# A nanobody against the helical face of a ChaN domain

The binder covers a mostly helical surface on the haem-binding uptake Tiki superfamily ChaN domain-containing protein of a Burkholderiaceae bacterium. Nonpolar side chains run along this surface, with arginines toward one end.

Target sequence: MESDYQKSALTNDAKRSLETDLIDGHCGKLPARYLEPMFRVQRLTDISMAQVMMRHSPAILFAGNGHVRNDYGVPQVLRSLEPSKKRVSVGLIEEAQRDSTAFAELAKLYDFVWITPSIDRADPCATLHFGKSESSK

The starting design is a 117-residue nanobody: EVQLVESGGGLVQTGGSLRLSCTASGSISSILFIGWYRQVPGTQYELVAGIDIFGFIIYEDSVKGRFTISRDNAKNTLYLQMNSLKPEDTGMYYCAGRPKGDFGESWGQGTQVTVSS

Here is the predicted structure of the unmutated complex.
Amino acid sequence: MESDYQKSALTNDAKRSLETDLIDGHCGKLPARYLEPMFRVQRLTDISMAQVMMRHSPAILFAGNGHVRNDYGVPQVLRSLEPSKKRVSVGLIEEAQRDSTAFAELAKLYDFVWITPSIDRADPCATLHFGKSESSK
Amino acid sequence: EVQLVESGGGLVQTGGSLRLSCTASGSISSILFIGWYRQVPGTQYELVAGIDIFGFIIYEDSVKGRFTISRDNAKNTLYLQMNSLKPEDTGMYYCAGRPKGDFGESWGQGTQVTVSS
């Protein structure tokens, strides 16, 4: 685990992208003290899953889009640890996001994109809390 | 796959101490991140303290200096030593962790901590 963590280090651009996505995924409300631990857990999770896939190749992984990106997800770990092996990443993008101005950049993160039906959801940011209210200032 | 069982909760006076234990059914050394969470009334769980597979430790600001998390790999047990307890520390405390090769978390059933004034 420790050796693979060091060998699969992210580029500076990929690190910034992951940090931004962690903050955005928590509605911009992520207290600064949690950023480093969450970054570490994300990387450890992706490395752990890549190790399972390397032991059981050929394999298929079903995971959230944030784990199957080519820049910082499981594919990046596999590329760092087993560069000679073939891999394919597919992003599942909801139809409502297809019309956004960010779609072209989002689609570049995967080898292929599968468009899925959009689902109406309550805004998860309306109820998100981190610790006690005085902690984040 | 991994089962977690908490113990050590109870009733204690302000300024008192408790030690919580969490025993894992599998190897605790194979858990990527394991920690103690407490339920904030009417909201989500908050992380009180956690430790990752490399031994990196995080504490919630309000417990730093009063609580100590530790892990005994030989006993497959996570501990939370809680000193200088305050009424604000009252709640249900859960042990939770993310095993290797899993995107989900395993949660214990919880242990009640009640701090009287």

All structures and outcomes here are computed, and none is backed by experiment. Numbering is sequential along each chain, with no antibody scheme applied. Each step mutates the baseline, meaning the best binder so far.

At the start, the binder's CDR1 lies over target Val41, Leu44, Thr45 and Ser48. CDR2 covers the target's N-terminus and the region around its Pro37 and Arg40, while CDR3 reaches target Met49, Leu61, Ala63 and His67.

## CDR3 and the patch around target Met49

Step 1 is Gly101Gln/Phe103Leu, and for this variant the predicted interface is far worse. In the baseline, the backbone of binder Gly101 hydrogen-bonds to target Ser48, and binder Phe103 rests against target Thr45, Met49, Leu61, Ala63 and His67. The variant has no reliable bound pose. Glutamine may restrict the loop and leucine may underfill the patch, but their effects cannot be separated.

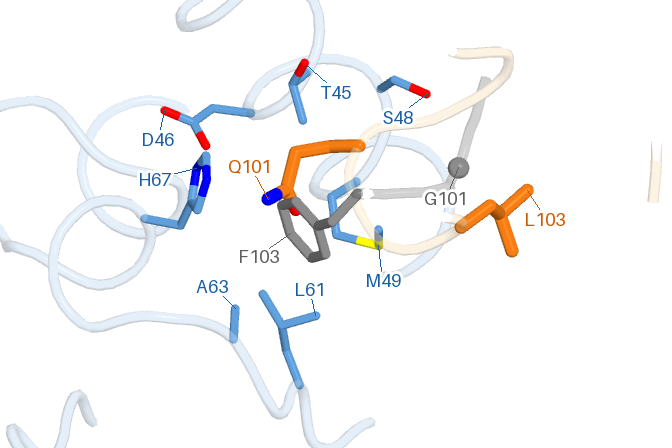
Gly101Gln/Phe103Leu overlaid on the earlier pose near target Ser48, Met49 and His67, with old side chains gray, new ones orange and target residues blue. Only one of the repeated predictions is pictured each time, with dashes for its possible hydrogen bonds; some don't hold up in repeat predictions, and the text doesn't count them.

In step 2, the binder bearing Phe103Tyr is predicted to engage the target far less tightly than the baseline does. Tyrosine keeps the ring and adds only a hydroxyl, yet the binder can no longer be placed with confidence. The patch around target Leu61 and Ala63 may lack the room or a polar partner for that group.

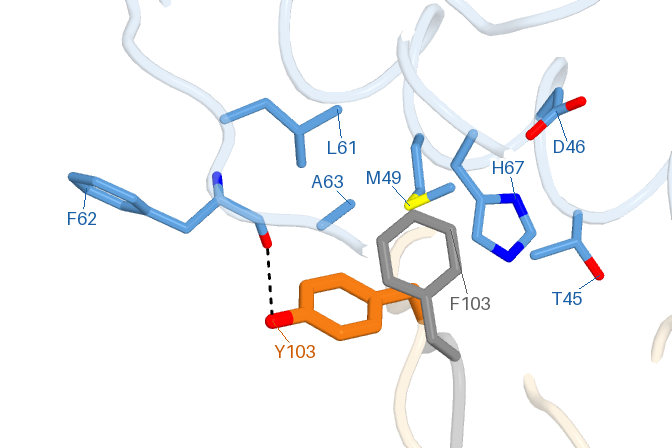
Phe103Tyr beside target Met49, Leu61, Ala63 and His67.

## CDR1 and CDR2 around target Leu44

Bearing Leu32Trp in step 3, the binder is expected to bind much less strongly. Binder Leu32 lies against target Leu44, Thr45 and Ser48, and no dependable pose emerges with tryptophan. The indole is plausibly too bulky to sit so close to the helix.

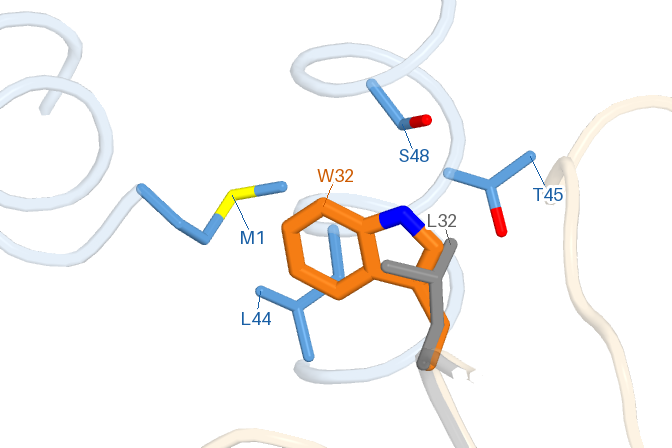
Leu32Trp overlaid on the earlier pose, with target Met1, Leu44, Thr45 and Ser48.

Step 4 tries Leu32Phe/Phe54Pro, whose predicted affinity sinks far below the baseline. Binder Phe54 in CDR2 normally covers target Met1, Glu2, Tyr5, Arg40 and Leu44; the variant's contacts are uncertain. Proline offers less surface and constrains the backbone, while a ring at binder position 32 could crowd the helix. Either might be responsible.

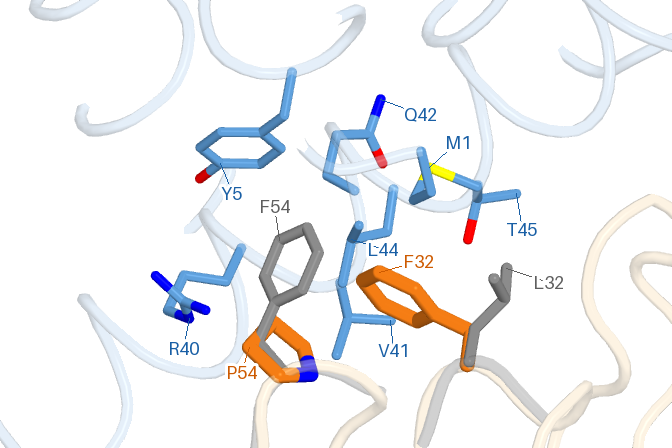
Leu32Phe/Phe54Pro overlaid on the earlier pose, near target Met1, Tyr5, Arg40 and Leu44.

Once Phe33Leu is introduced in step 5, the modelled interaction weakens sharply. Binder Phe33 in CDR1 leans on target Val41, and the leucine variant finds no convincing placement. So limited a contact hardly explains the size of the loss, though the ring may also support neighbouring binder loops.

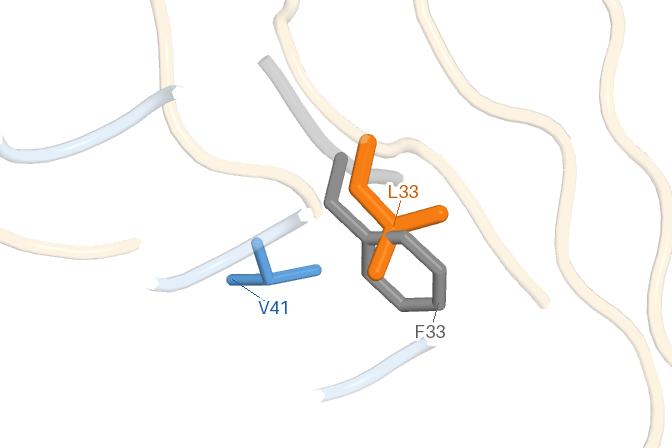
Phe33Leu beside target Val41.

Step 6, Leu32Thr/Ile53Leu, is dropped, with far worse predicted binding. Both original binder residues touch target Leu44, and their replacements cannot be located reliably. Threonine is shorter and more polar than leucine, and the second mutation moves a side-chain branch, so either could loosen this nonpolar cluster.

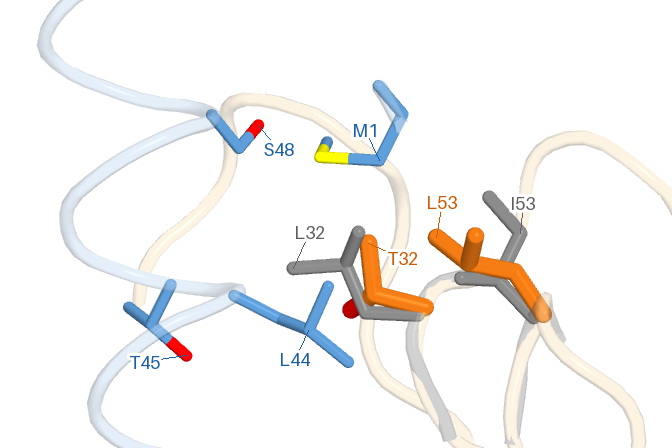
Leu32Thr/Ile53Leu overlaid on the earlier pose, with target Leu44, Thr45 and Ser48.

For the Leu32Val variant of step 7, the computed interface is worse. No trustworthy pose shows what becomes of the contacts with target Leu44, Thr45 and Ser48. Valine is still nonpolar but is shorter and branches nearer the backbone, which suggests that reach and shape matter here as well as hydrophobicity.

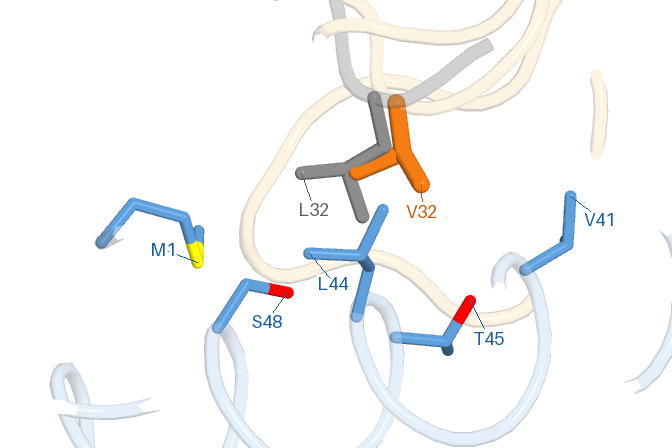
Leu32Val near target Val41, Leu44, Thr45 and Ser48.

## CDR3 and the region around target Arg40

In step 8, the binder bearing Phe103Pro is predicted to hold the target less tightly than the baseline does. The ring that spans target Met49, Leu61 and His67 is gone, and the bound arrangement becomes uncertain. Proline is probably too short to cover that patch and may also bend CDR3.

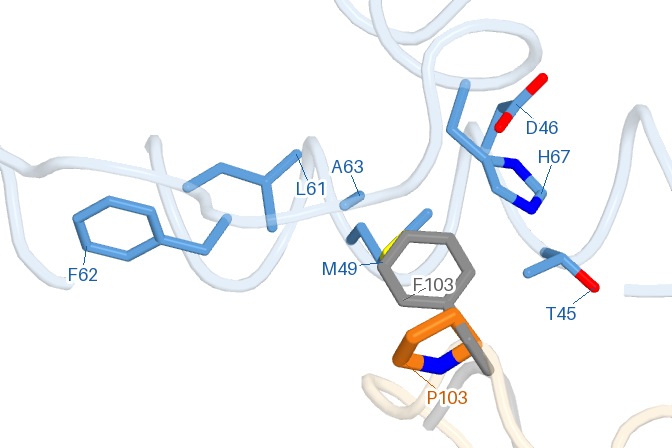
Phe103Pro with target Thr45, Met49, Leu61 and His67.

Carrying Asp52His in step 9, the binder binds much less strongly in the prediction. Binder Asp52 in CDR2 forms a salt bridge with target Arg40, whereas the variant yields no credible pose. Histidine is larger and mostly neutral, so loss of the charge pair is a likely cause, perhaps with some crowding.

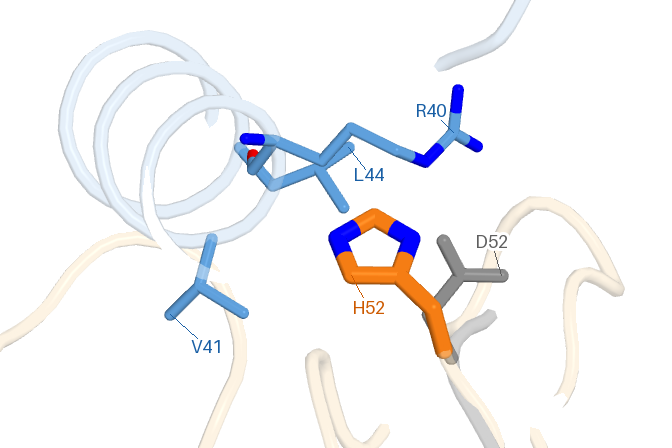
Asp52His overlaid on the earlier pose, beside target Arg40, Val41 and Leu44.

With Phe56Leu in step 10, the expected affinity falls far below the baseline. Binder Phe56 in CDR2 lies against target Pro37 and Arg40, and the leucine's contacts remain unresolved. A flat aromatic face suits both a proline ring and an arginine side chain, and a branched aliphatic group may be a poor substitute.

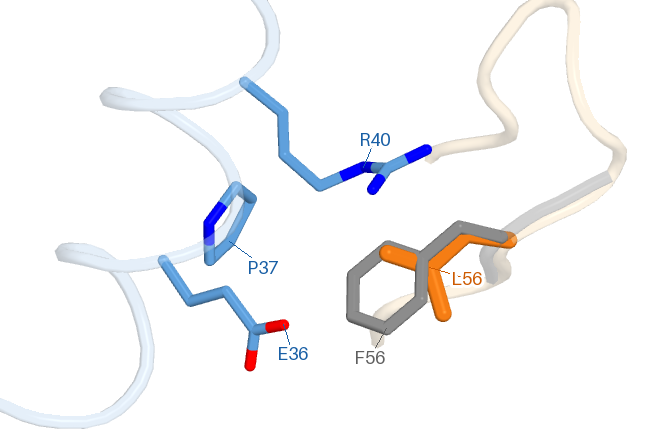
Phe56Leu beside target Glu36, Pro37 and Arg40.

Once step 11 introduces Gly101Leu/Asp102Pro, the computed interaction weakens greatly. In the baseline, binder Gly101 bonds through its backbone to target Ser48, while binder Asp102 only grazes target Thr45 and Met49. The variant settles into no clear pose. Both mutations limit backbone freedom and could distort CDR3, but neither is tested alone.

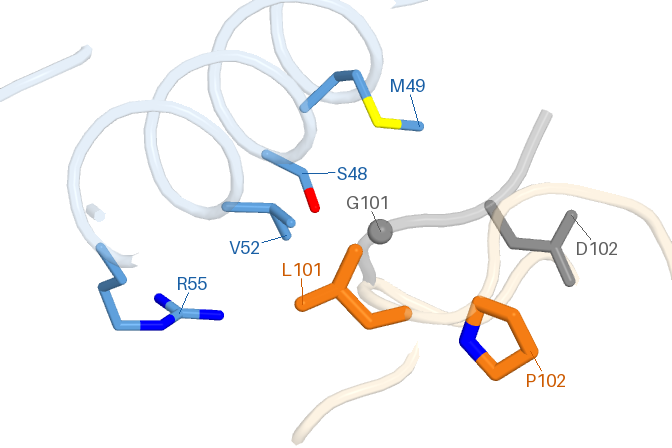
Gly101Leu/Asp102Pro overlaid on the earlier pose, near target Ser48, Met49, Val52 and Arg55.

## The edges of the interface

Step 12, Ile58Ser, brings no real gain or loss in predicted binding. Binder Ile58 in CDR2 touches target Tyr34 and Pro37, and serine keeps only the latter. Binder Asp61 loses its packing and salt bridge with target Arg33, while binder Glu60 gains packing on that arginine and binder Asp52 on target Leu44. These shifts may offset one another. The starting design remains the baseline.

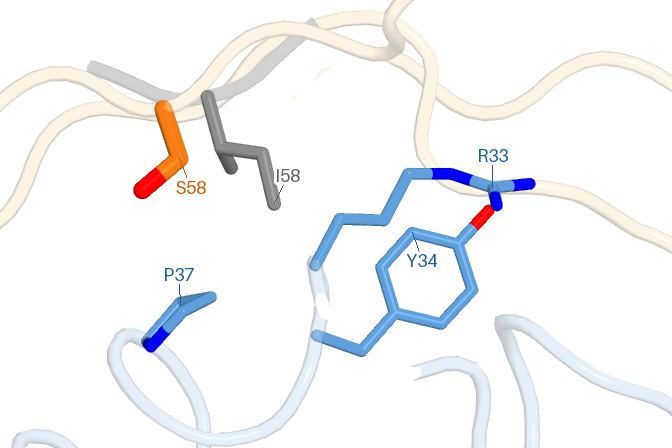
Ile58Ser near target Arg33, Tyr34 and Pro37.

For the Gly104Asp variant of step 13, the predicted interface is better. Neither residue at this CDR3 position makes a lasting target contact. Elsewhere, binder framework residue Leu47 gains packing and a backbone hydrogen bond with target Tyr34, and binder Phe56 reaches target Glu36. Binder Ile58 leaves target Tyr34, and binder Asp61 releases target Arg33. The effect seems indirect, perhaps through a change in loop shape that reseats the binder. Gly104Asp joins the baseline.

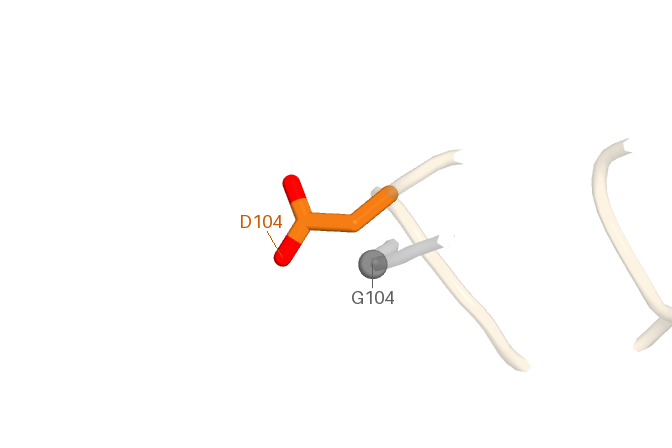
Gly104Asp, with no target residue close enough to be drawn.

In step 14, the binder bearing Phe54Leu is predicted to engage the target more tightly than the baseline does. Leucine keeps the ring's contacts with target Met1, Glu2, Tyr5 and Leu44. Binder Asp52 also picks up packing on target Leu44, and binder Phe56 on target Pro37, so a smaller nonpolar side chain may let CDR2 settle closer. The baseline now carries Phe54Leu/Gly104Asp.

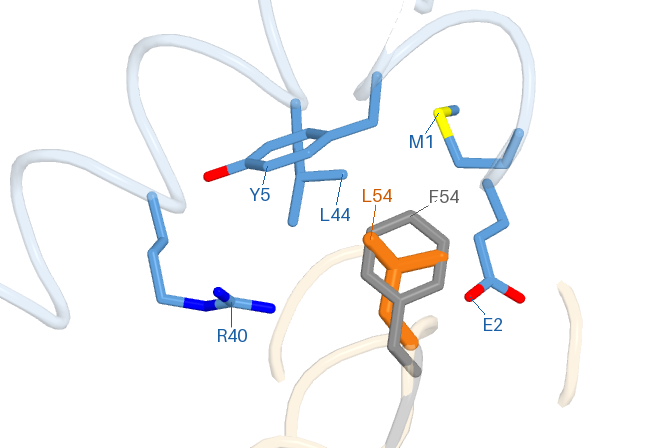
Phe54Leu among target Met1, Glu2, Tyr5, Arg40 and Leu44.

## The loops around target Val41 and Thr45

Step 15 tries Phe33Ile/Phe103Pro, and its computed affinity sinks far below the baseline. Binder Ile33 still touches target Val41, but binder Pro103 holds none of the ring's contacts with target Thr45, Met49, Leu61, Ala63 and His67. That loss agrees with step 8, although step 5 suggests that removing the ring at binder position 33 may contribute too.

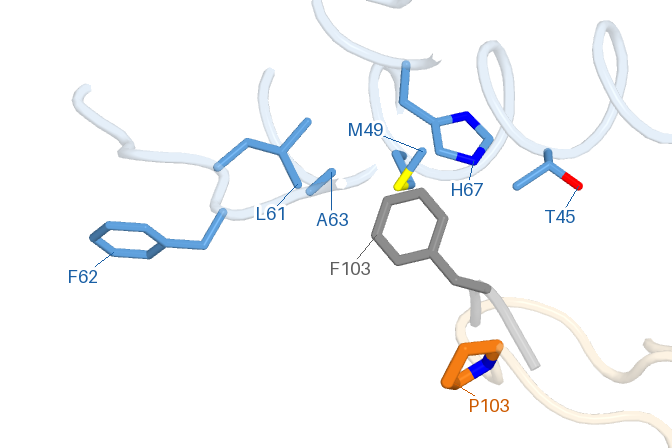
The Phe103Pro mutation of this pair, with target Thr45, Met49, Leu61 and His67.

Once Asp102Phe is introduced in step 16, the modelled interaction weakens. The aspartate brushes target Thr45 and Met49, whereas phenylalanine finds no stable partner. Binder Arg98 loses its hydrogen bond to target Thr45, and binder Phe103 lifts off target Thr45 and His67. The aspartate may therefore help to position its CDR3 neighbours.

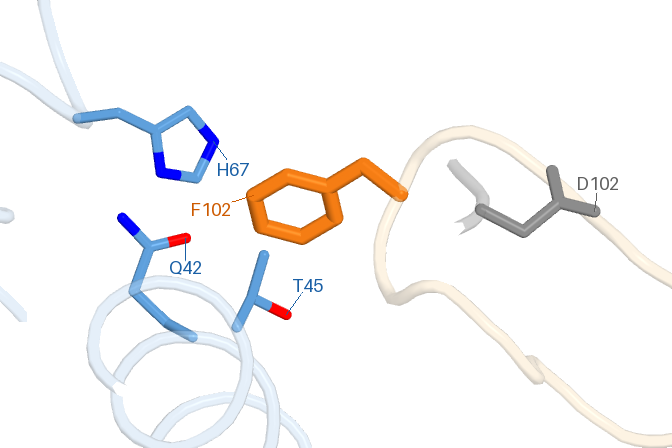
Asp102Phe with the old binder overlaid on the new pose, near target Gln42, Thr45 and His67.

Bearing Leu32Thr in step 17, the binder is expected to bind less strongly. Where leucine sits firmly against target Leu44, Thr45 and Ser48, threonine only skims them. As with valine, the shorter side chain appears to lack the reach.

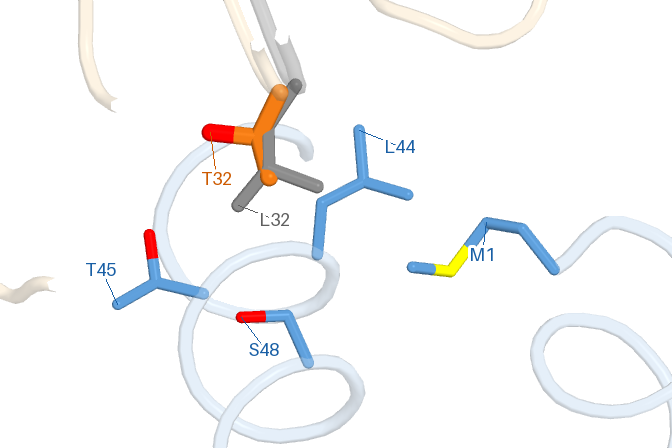
Leu32Thr beside target Met1, Leu44, Thr45 and Ser48.

Step 18, Ile58Phe/Arg98Tyr, is a keeper, with better predicted binding. Binder Phe58 retains the contact with target Pro37 and adds target Tyr34, a natural partner for an aromatic ring. In CDR3, binder Tyr98 covers target Val41 and Thr45 as arginine does, but without the hydrogen bond to the threonine. Better packing may outweigh that loss, though neither mutation can be credited alone.

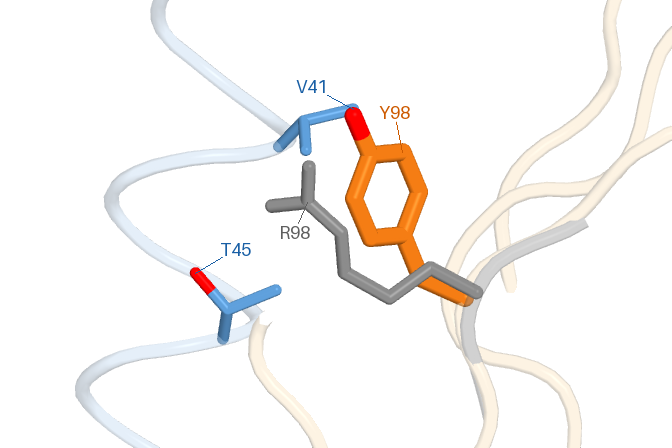
The Arg98Tyr mutation of this pair, beside target Val41 and Thr45.

## The whole interface

The best design carries Phe54Leu/Ile58Phe/Arg98Tyr/Gly104Asp and is predicted to bind far better than the start. In its confidently modelled interface, the framework also meets the target's C-terminal loop, with binder Gln44 on target Phe130 and binder Tyr45 and Trp107 on target Lys132.

Final sequence: EVQLVESGGGLVQTGGSLRLSCTASGSISSILFIGWYRQVPGTQYELVAGIDILGFIFYEDSVKGRFTISRDNAKNTLYLQMNSLKPEDTGMYYCAGYPKGDFDESWGQGTQVTVSS

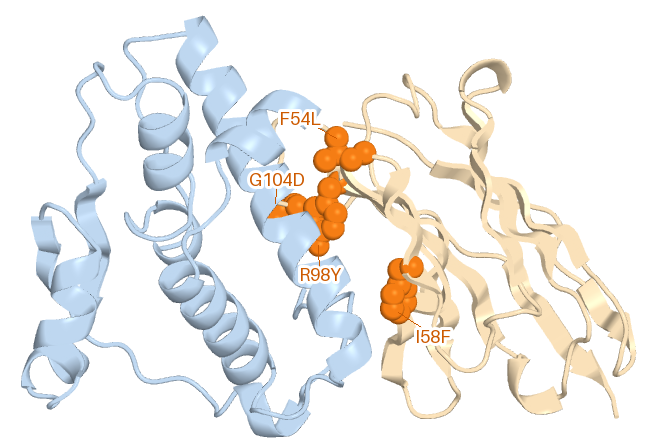
The whole final complex, with the target pale blue, the binder pale orange and side chains that differ from the start as orange spheres.

The predictions favor a closely fitted, largely nonpolar surface against this target. On the binder, that means leucine at position 32 against target Leu44, Thr45 and Ser48, and phenylalanines at 33 over target Val41, at 56 over target Pro37 and Arg40, and at 103 in the patch around target Met49 and Leu61. Binder Asp52 supplies the negative charge opposite target Arg40. Binder Gly101 retains its backbone bond to target Ser48, although it is never mutated alone.

The edges allow more change. The predictions prefer leucine to phenylalanine at binder position 54 and favor aspartates at 102 and 104, apparently for indirect reasons. Binder position 58 tolerates serine, and aromatics at 58 and 98 are favored when introduced together. The changes to avoid are shortening or greatly enlarging binder Leu32, removing the rings at 33, 56 or 103, adding a hydroxyl at 103, and giving up the acid at 52. Every variant that puts proline into CDR2 or CDR3 is also predicted to bind worse, though most carry a second mutation.